Designing a minibinder against prolactin

Our target is prolactin from Clupeocephala, a group of bony fishes in which this hormone helps regulate salt and water balance. The site is a mostly helical surface with an adjoining loop, rich in arginine and lysine.

Target sequence: MPAFTTTVKTVWILLCSLAPPVVPSPLCAGAPGCPVMSLANLFDRVIQHSARMHGISSDLHQEFEQQLVPSRNHIGRVSRTCHTSSILTPTDKENAQRMTREELTEVILKLLVAWTDPLWHFQQRLKHQNDLNLSEDKAEQVGRMVHELHSGVQKMAQKMQMLGMIGNFVSGLSSPDPQTPPDSSEWHQLQSSDLLHCLRRDSNKVLNYLKILKCRIVPQHGC

Starting binder, 64 residues: MREFTDEELDRALLRDDDDDDGDPEERERLWDAALNRNDADARRLAAAPDPFGGMSFMEYIEAA

Predicted structure:
Amino acid sequence: MPAFTTTVKTVWILLCSLAPPVVPSPLCAGAPGCPVMSLANLFDRVIQHSARMHGISSDLHQEFEQQLVPSRNHIGRVSRTCHTSSILTPTDKENAQRMTREELTEVILKLLVAWTDPLWHFQQRLKHQNDLNLSEDKAEQVGRMVHELHSGVQKMAQKMQMLGMIGNFVSGLSSPDPQTPPDSSEWHQLQSSDLLHCLRRDSNKVLNYLKILKCRIVPQHGC
Amino acid sequence: MREFTDEELDRALLRDDDDDDGDPEERERLWDAALNRNDADARRLAAAPDPFGGMSFMEYIEAA
């Protein structure tokens, strides 16, 4: 029976390694390596990165607003929607609080995915033709940070699922509407105005939805 | 120029541009005020040192 004994030892070792008996209490305050503290720290890091991305997005928007585009042109933006308007997002804090944890996580991921291609095209346009004299470094940073945030939120979702804080998270992520490639230079300038406005709006949404989600998942940690 | 209440700013913060409103200039002013109120907190979060120092974001995510 040594093979059975070895198998039982292997299973016991694996179960002890996989079982989180070190999280038997509802509170693991002060315990380093606690999975709930690790998740709370991950939320904080992702939220900080989102705040950085939003700040750069706001700076790009401000650079554009300092050009010859009159601020009154915002009236035209009221009649034109962002490419992300097909994503059903909560439009106030009460509605965001009423979404399930899974739905709110999915909204965040959909917004991030929807910005990957538009920001890559925006970067390429500035590299080839920067008529608006916008910061190429900021555009590159935002484009990179959208990919990084997407990875961070996916990691958060995996940890939440492993801890039983969300159900099986089935990503039905599809680009909500592939942006139509523009062919006209005049269209590019109008699209840049809407692009930067929409980026500032959506990066603000991502930041605030992450804060709301954190406080629903780990309410004892800086909420 | 009237001041907006905190409740009005909270309600406007996540609002879409295409939501029904009568005065576009007032909506733009309300939107800007809501974002400006949140800017100080966002700038503090953006400027804070990384919680565990030294790791890039992607290094942290990959290790987490």

All the structures and changes in binding we discuss come from a computer model judging predicted interfaces, and none is measured. Substitutions are always in the binder, and the residues they touch are prolactin's. Each trial is compared with the baseline, the best design so far.

1. We begin with Leu45→Ala and Phe57→Leu. Leu45, in helix 2, rests on target Ala51 and makes a backbone hydrogen bond to Gln48. Phe57, in helix 3, lies against Arg45, Val46, His49, Glu148 and Leu149. The pair is expected to reduce affinity sharply, and we discard it. No reliable bound structure emerges, though lost nonpolar bulk is a plausible cause.

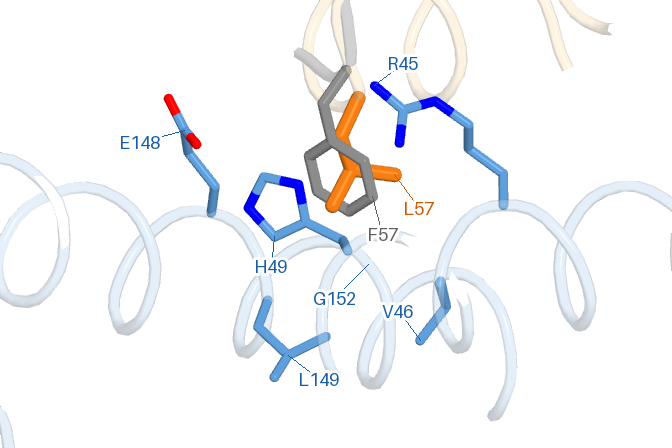
Phe57→Leu near target Arg45, Val46, His49 and Glu148, with the old side chain gray, the new one orange and target residues blue. Only one of the repeated predictions is pictured each time, with dashes for its possible hydrogen bonds; the text counts only contacts that most of the models share.

2. Next, Phe57→Leu comes with the loop substitutions Asp16→Glu, Asp19→Asn and Pro49→Ala. Asp16 forms salt bridges with target Arg201 and Lys205, Asp19 has no regular partner, and the Pro49 backbone bonds to Gln48. This variant badly underperforms in silico and is dropped. Its placement is uncertain, but the substitution shared with trial 1 makes Leu57 a suspect.

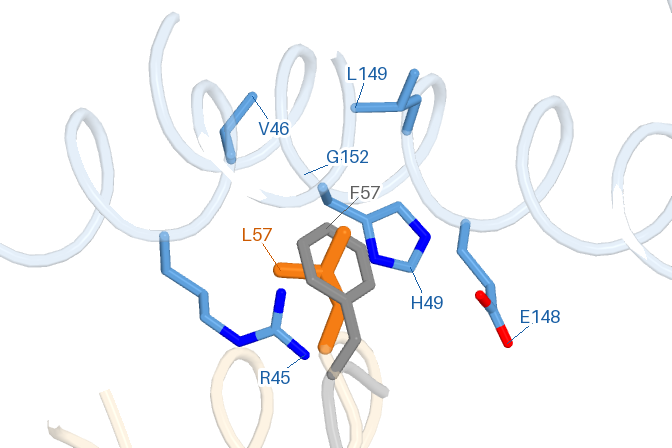
Phe57→Leu among target Val46, His49, Leu149 and Gly152.

3. Now take Arg15→Tyr, Ala48→Leu, Ile61→Glu and Ala64→Pro. Ile61, in helix 3, sits on target Gly152 and Lys155, the Ala48 backbone bonds to Gln48 and Arg52, and the other two only graze prolactin. The set is expected to hurt greatly, so the baseline stands. Without a trustworthy complex, we can only guess that a charge fits poorly where isoleucine packs.

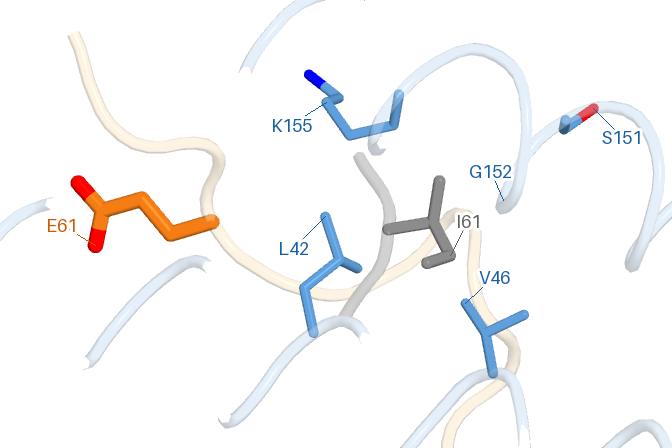
Ile61→Glu, with the variant laid onto the earlier design's pose, near target Ser151, Gly152 and Lys155.

4. This trial combines Leu14→Phe, Arg15→Met, Asp16→Asn and Trp31→Leu. Leu14, in helix 1, touches target Thr91, Asp92, Lys93, Lys205 and Tyr209. Arg15 brushes the surface, Asp16 has its salt bridges, and Trp31, in helix 2, leans on Arg201. Together they are expected to enhance affinity, and all four carry forward. Phe14 reaches target Ile212, the Met15 backbone bonds to Lys205, Asn16 bonds to Thr89 and Lys205, and Leu31 stays on Arg201. The ring may fill its space better, while the binder's Asp17 takes over the salt bridge to Arg201.

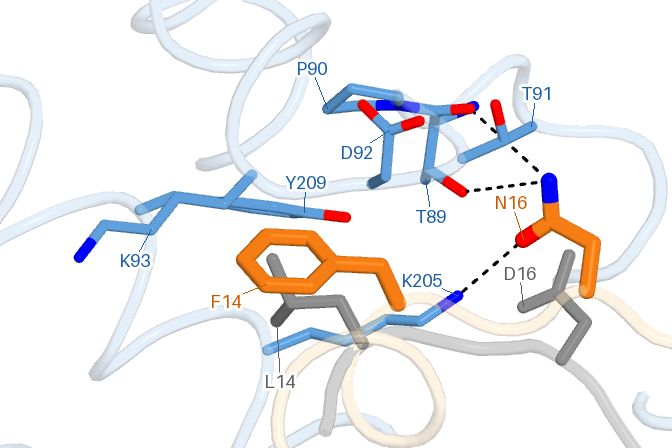
Leu14→Phe and Asp16→Asn beside target Thr89 through Lys93, Lys205 and Tyr209.

5. Consider Ala48→Gln, Ser56→Glu, Phe57→Leu and Tyr60→Thr. Ala48 bonds through its backbone to target Gln48, Ser56 skims Arg45, and Phe57 and Tyr60 both press on that arginine, with Tyr60 also covering Leu42. Affinity is expected to fall steeply, and we keep the baseline. The smaller residues retain most of their partners, and Glu56 even gains a salt bridge to Arg45, so the contacts alone don't explain it. Perhaps the rings cover this surface more fully.

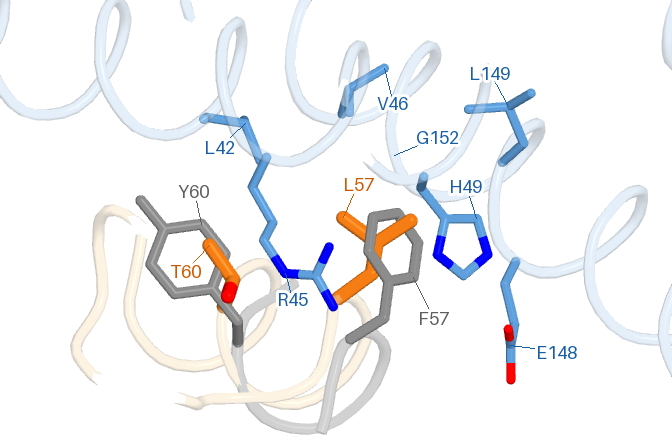
Phe57→Leu and Tyr60→Thr with target Leu42, Arg45, Val46 and His49.

6. Here we have Asp10→Glu, at a helix 1 position with no lasting contact, and Tyr60→Phe, over target Leu42 and Arg45. The variant performs about the same in silico and is not adopted. Glu10 just reaches Lys93, while Phe60 keeps the tyrosine's partners and adds Asn41. The hydroxyl therefore seems dispensable.

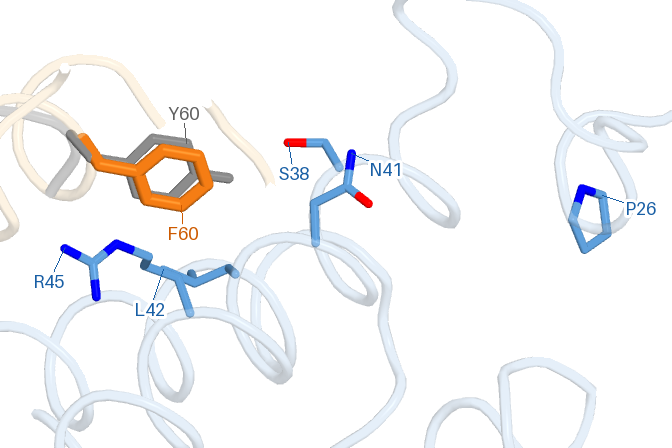
Tyr60→Phe beside target Asn41, Leu42 and Arg45.

7. We turn to Asn16→Trp, Glu25→Gln, Leu35→Glu and Phe57→Met. Asn16 bonds to target Thr89 and Lys205, Glu25 is unengaged, Leu35 in helix 2 lies on Arg200 and Asn204, and Phe57 occupies its patch by Val46. These are expected to hurt severely, and none is kept. The model cannot place the binder with confidence, and any of the three altered interface positions could be responsible.

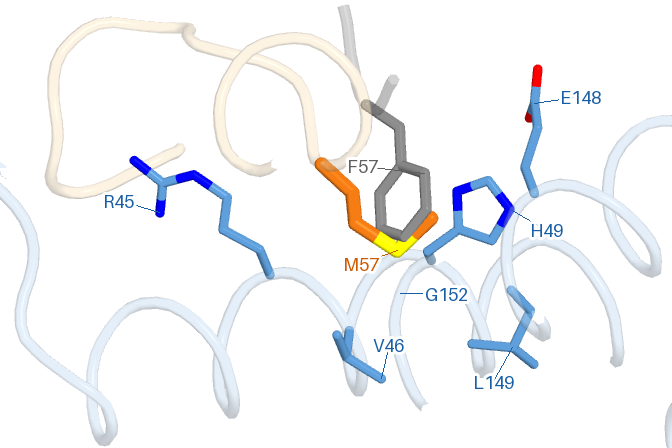
Phe57→Met near target Arg45, Val46, His49 and Glu148.

8. Leu35→Ala and Arg43→Met both fall in helix 2, where Leu35 meets target Arg200 and Asn204 and Arg43 pairs with Asp59. The variant underperforms in silico by a wide margin, leaving the baseline unchanged. Ala35 hardly reaches prolactin, the Asp59 salt bridge disappears, and the binder's Leu31, Asp39 and Leu45 lose contacts too. The helix probably sits less snugly, though we cannot divide the blame.

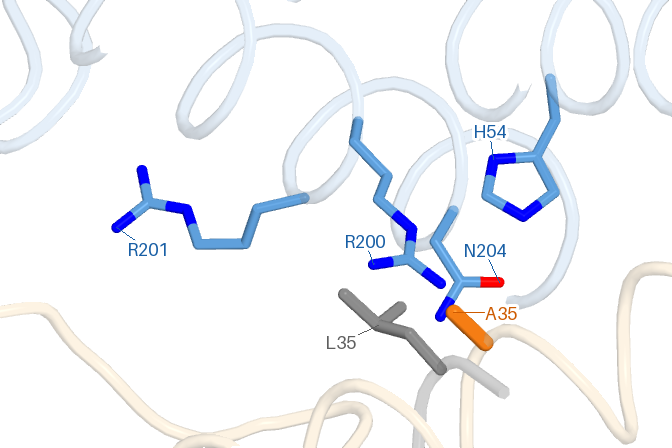
Leu35→Ala with target His54, Arg200, Arg201 and Asn204.

9. The next set is Arg11→Glu, Asn38→Ser, Asp50→Pro and Met55→Leu. Asp50, in a loop, forms a salt bridge with target Arg45. The others make only glancing contact: Arg11 with Thr91, Asn38 with Asn204 and Asn208, and Met55 with Arg45. The combination is expected to help and becomes the baseline. Glu11 packs against Lys93 and bonds to its backbone, despite the like charge of nearby Asp92. The binder's Ser38 bonds to Asn204, Pro50 rests on Arg45, and the Leu55 backbone bonds to that arginine. These scattered gains apparently outweigh the lost salt bridge.

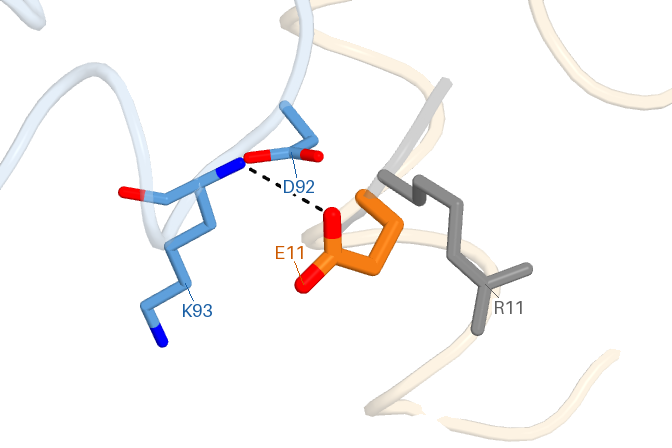
Arg11→Glu beside target Asp92 and Lys93.

10. Now we try Phe14→Leu and Ile61→Leu. Phe14 contacts target Asp92, Lys93, Ala96, Tyr209 and Ile212, while Ile61 covers Gly152 and Lys155. The pair is expected to reduce affinity and is set aside. Leu61 stays on its patch, but Leu14 has no stable contact, which suggests the ring matters. Leucine does pack here in the starting design, so context probably contributes.

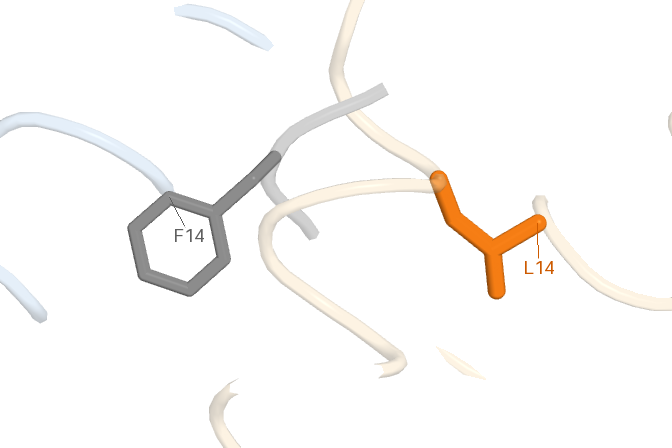
Phe14→Leu, with the old binder laid onto the new pose and no target residue close enough to draw.

11. Take Glu25→Phe, Glu28→Ile, Arg43→Ala and Tyr60→Trp. Glu25 has no consistent partner, Glu28 grazes target Arg77, Arg80 and His197, Arg43 pairs with Asp59, and Tyr60 covers Leu42 and Arg45. This design underperforms in silico, so the baseline holds. The Asp59 salt bridge is gone again, Trp60 trades Leu42 for Asn41, and the binder's Pro51 and Leu55 lose their backbone bonds to Arg45. Either the missing charge or the bulkier ring could be the cause.

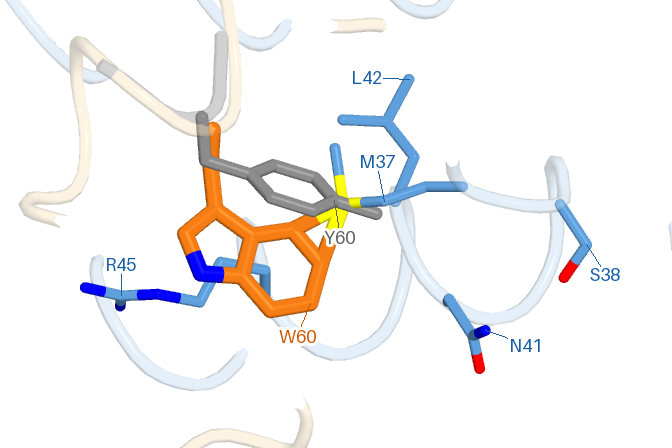
Tyr60→Trp near target Asn41, Leu42 and Arg45.

12. In the loop after helix 2 come Ala48→Pro and Phe52→Tyr. The Ala48 backbone bonds to target Gln48, while Phe52 touches Asn41 and makes a backbone bond to Arg45. Affinity is expected to stay about level, and neither is retained. Pro48 preserves the Gln48 bond, and Tyr52 adds a hydrogen bond to Asn41, which may merely replace one to water.

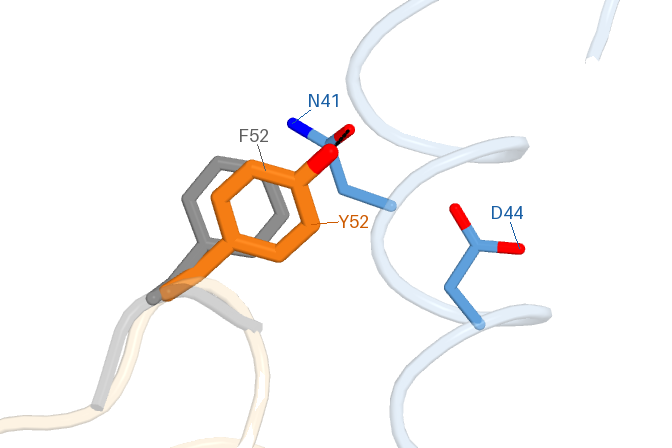
Phe52→Tyr beside target Asn41 and Asp44.

13. Next are Leu13→Tyr and Leu31→Phe. Leu13, in helix 1, lightly touches target Asn204, Lys205 and Asn208, and Leu31 now only brushes His197. The pair outperforms the baseline in silico, and we keep both. Tyr13 lies against Asn204 and Asn208 with a backbone bond to Lys205, Phe31 meets His197 and Arg201, and the binder's Phe14 adds Pro90 and Thr91. The larger, flat side chains likely close gaps that the leucines leave.

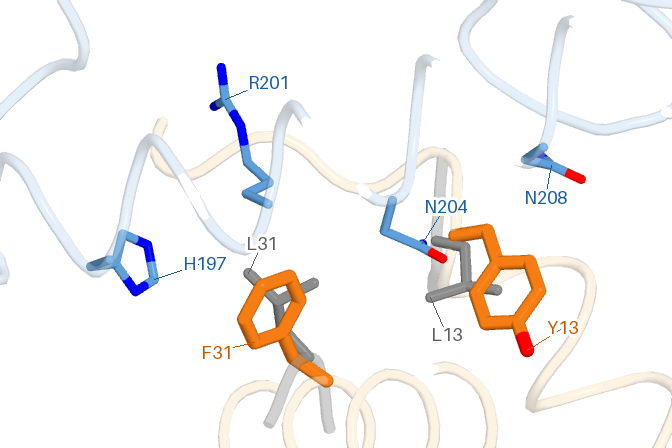
Leu13→Tyr and Leu31→Phe with target His197, Arg201, Asn204 and Asn208.

14. Consider Met15→Asp, Leu45→Gln, Leu55→Asp and Phe57→Thr. The Met15 and Leu55 backbones bond to target Lys205 and Arg45 respectively, Leu45 covers Ile47, Gln48 and Ala51, and Phe57 remains by Val46 and His49. The set is expected to reduce affinity drastically and is discarded. No dependable complex is predicted. Every substitution swaps a nonpolar side chain for a polar one, which plausibly costs hydrophobic packing.

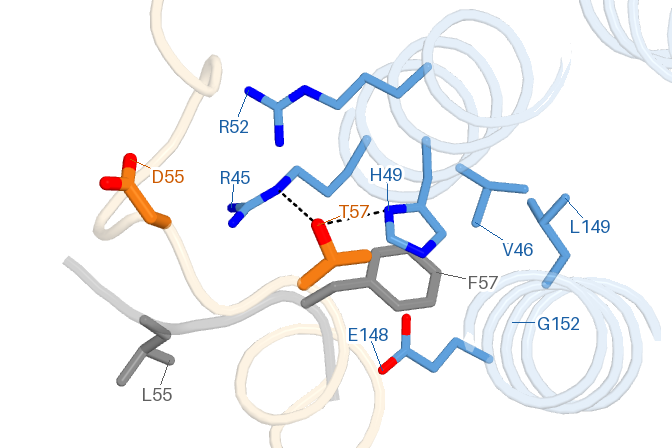
Phe57→Thr and Leu55→Asp near target Arg45, Val46, His49 and Arg52.

15. This trial brings Asp10→Asn, Asp32→Val, Asn36→Ser and Met58→Ile. Asp10 skims target Lys93, Asp32 skims Arg200, Asn36 hydrogen-bonds to Arg200, and Met58, in helix 3, lies along Glu148 and Ser151. They are expected to hurt a great deal, and the baseline remains. Ser36 loses the hydrogen bond, Val32 is disengaged, Ile58 loses Ser151, and the binder's Glu11 and Tyr13 also give up contacts. Shorter reach at positions 36 and 58 may be part of the reason.

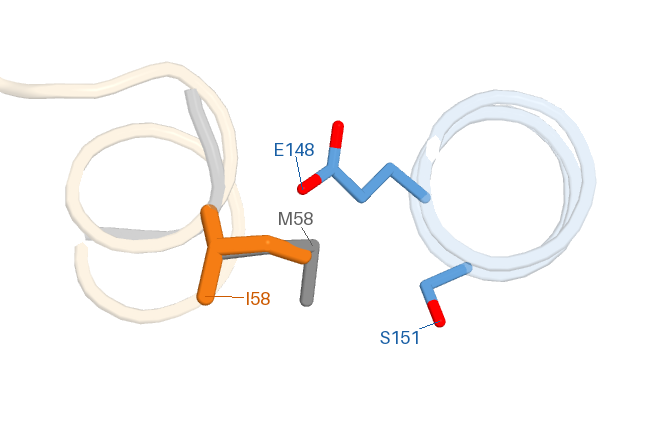
Met58→Ile beside target Glu148 and Ser151.

The best design overall comes from trial 13 and also carries the substitutions of trials 4 and 9, with phenylalanine superseding leucine at position 31. It far outperforms the start in silico, and its interface is predicted with confidence.

Final sequence: MREFTDEELDEAYFMNDDDDDGDPEERERLFDAALNRSDADARRLAAAPPPFGGLSFMEYIEAA

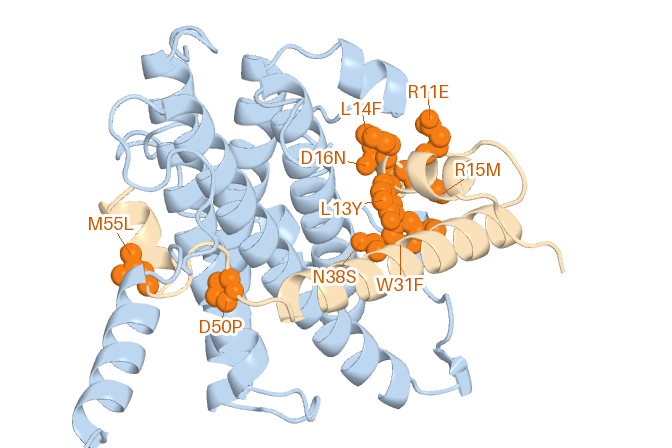
The whole final complex, with prolactin pale blue, the binder pale orange and side chains that differ from the start as orange spheres.

So what does this prolactin want? Every trial changes several residues, so the lessons for single positions are inferences. The predictions favor aromatic side chains at binder positions 13, 14 and 31, along the target helix from His197 to Ile212 and the loop around Thr91. In helix 3 they favor Phe57, tyrosine or phenylalanine at 60, and nonpolar Met58 and Ile61, while Leu35 and Leu45 seat helix 2.

Around this packing, they favor well-placed polar groups: binder Asn16 and Asp17 by target Arg201, Asn36 by Arg200, Ser38 by Asn204, and Arg43 opposite Asp59. Target Arg45 can be met with packing and backbone hydrogen bonds from the loop holding Pro50 and Leu55, without a salt bridge. The predictions disfavor designs that replace Phe57, remove Arg43, or shrink the leucines of helix 2. And although the site is rich in positive charge, they argue against putting acidic side chains where nonpolar ones already pack.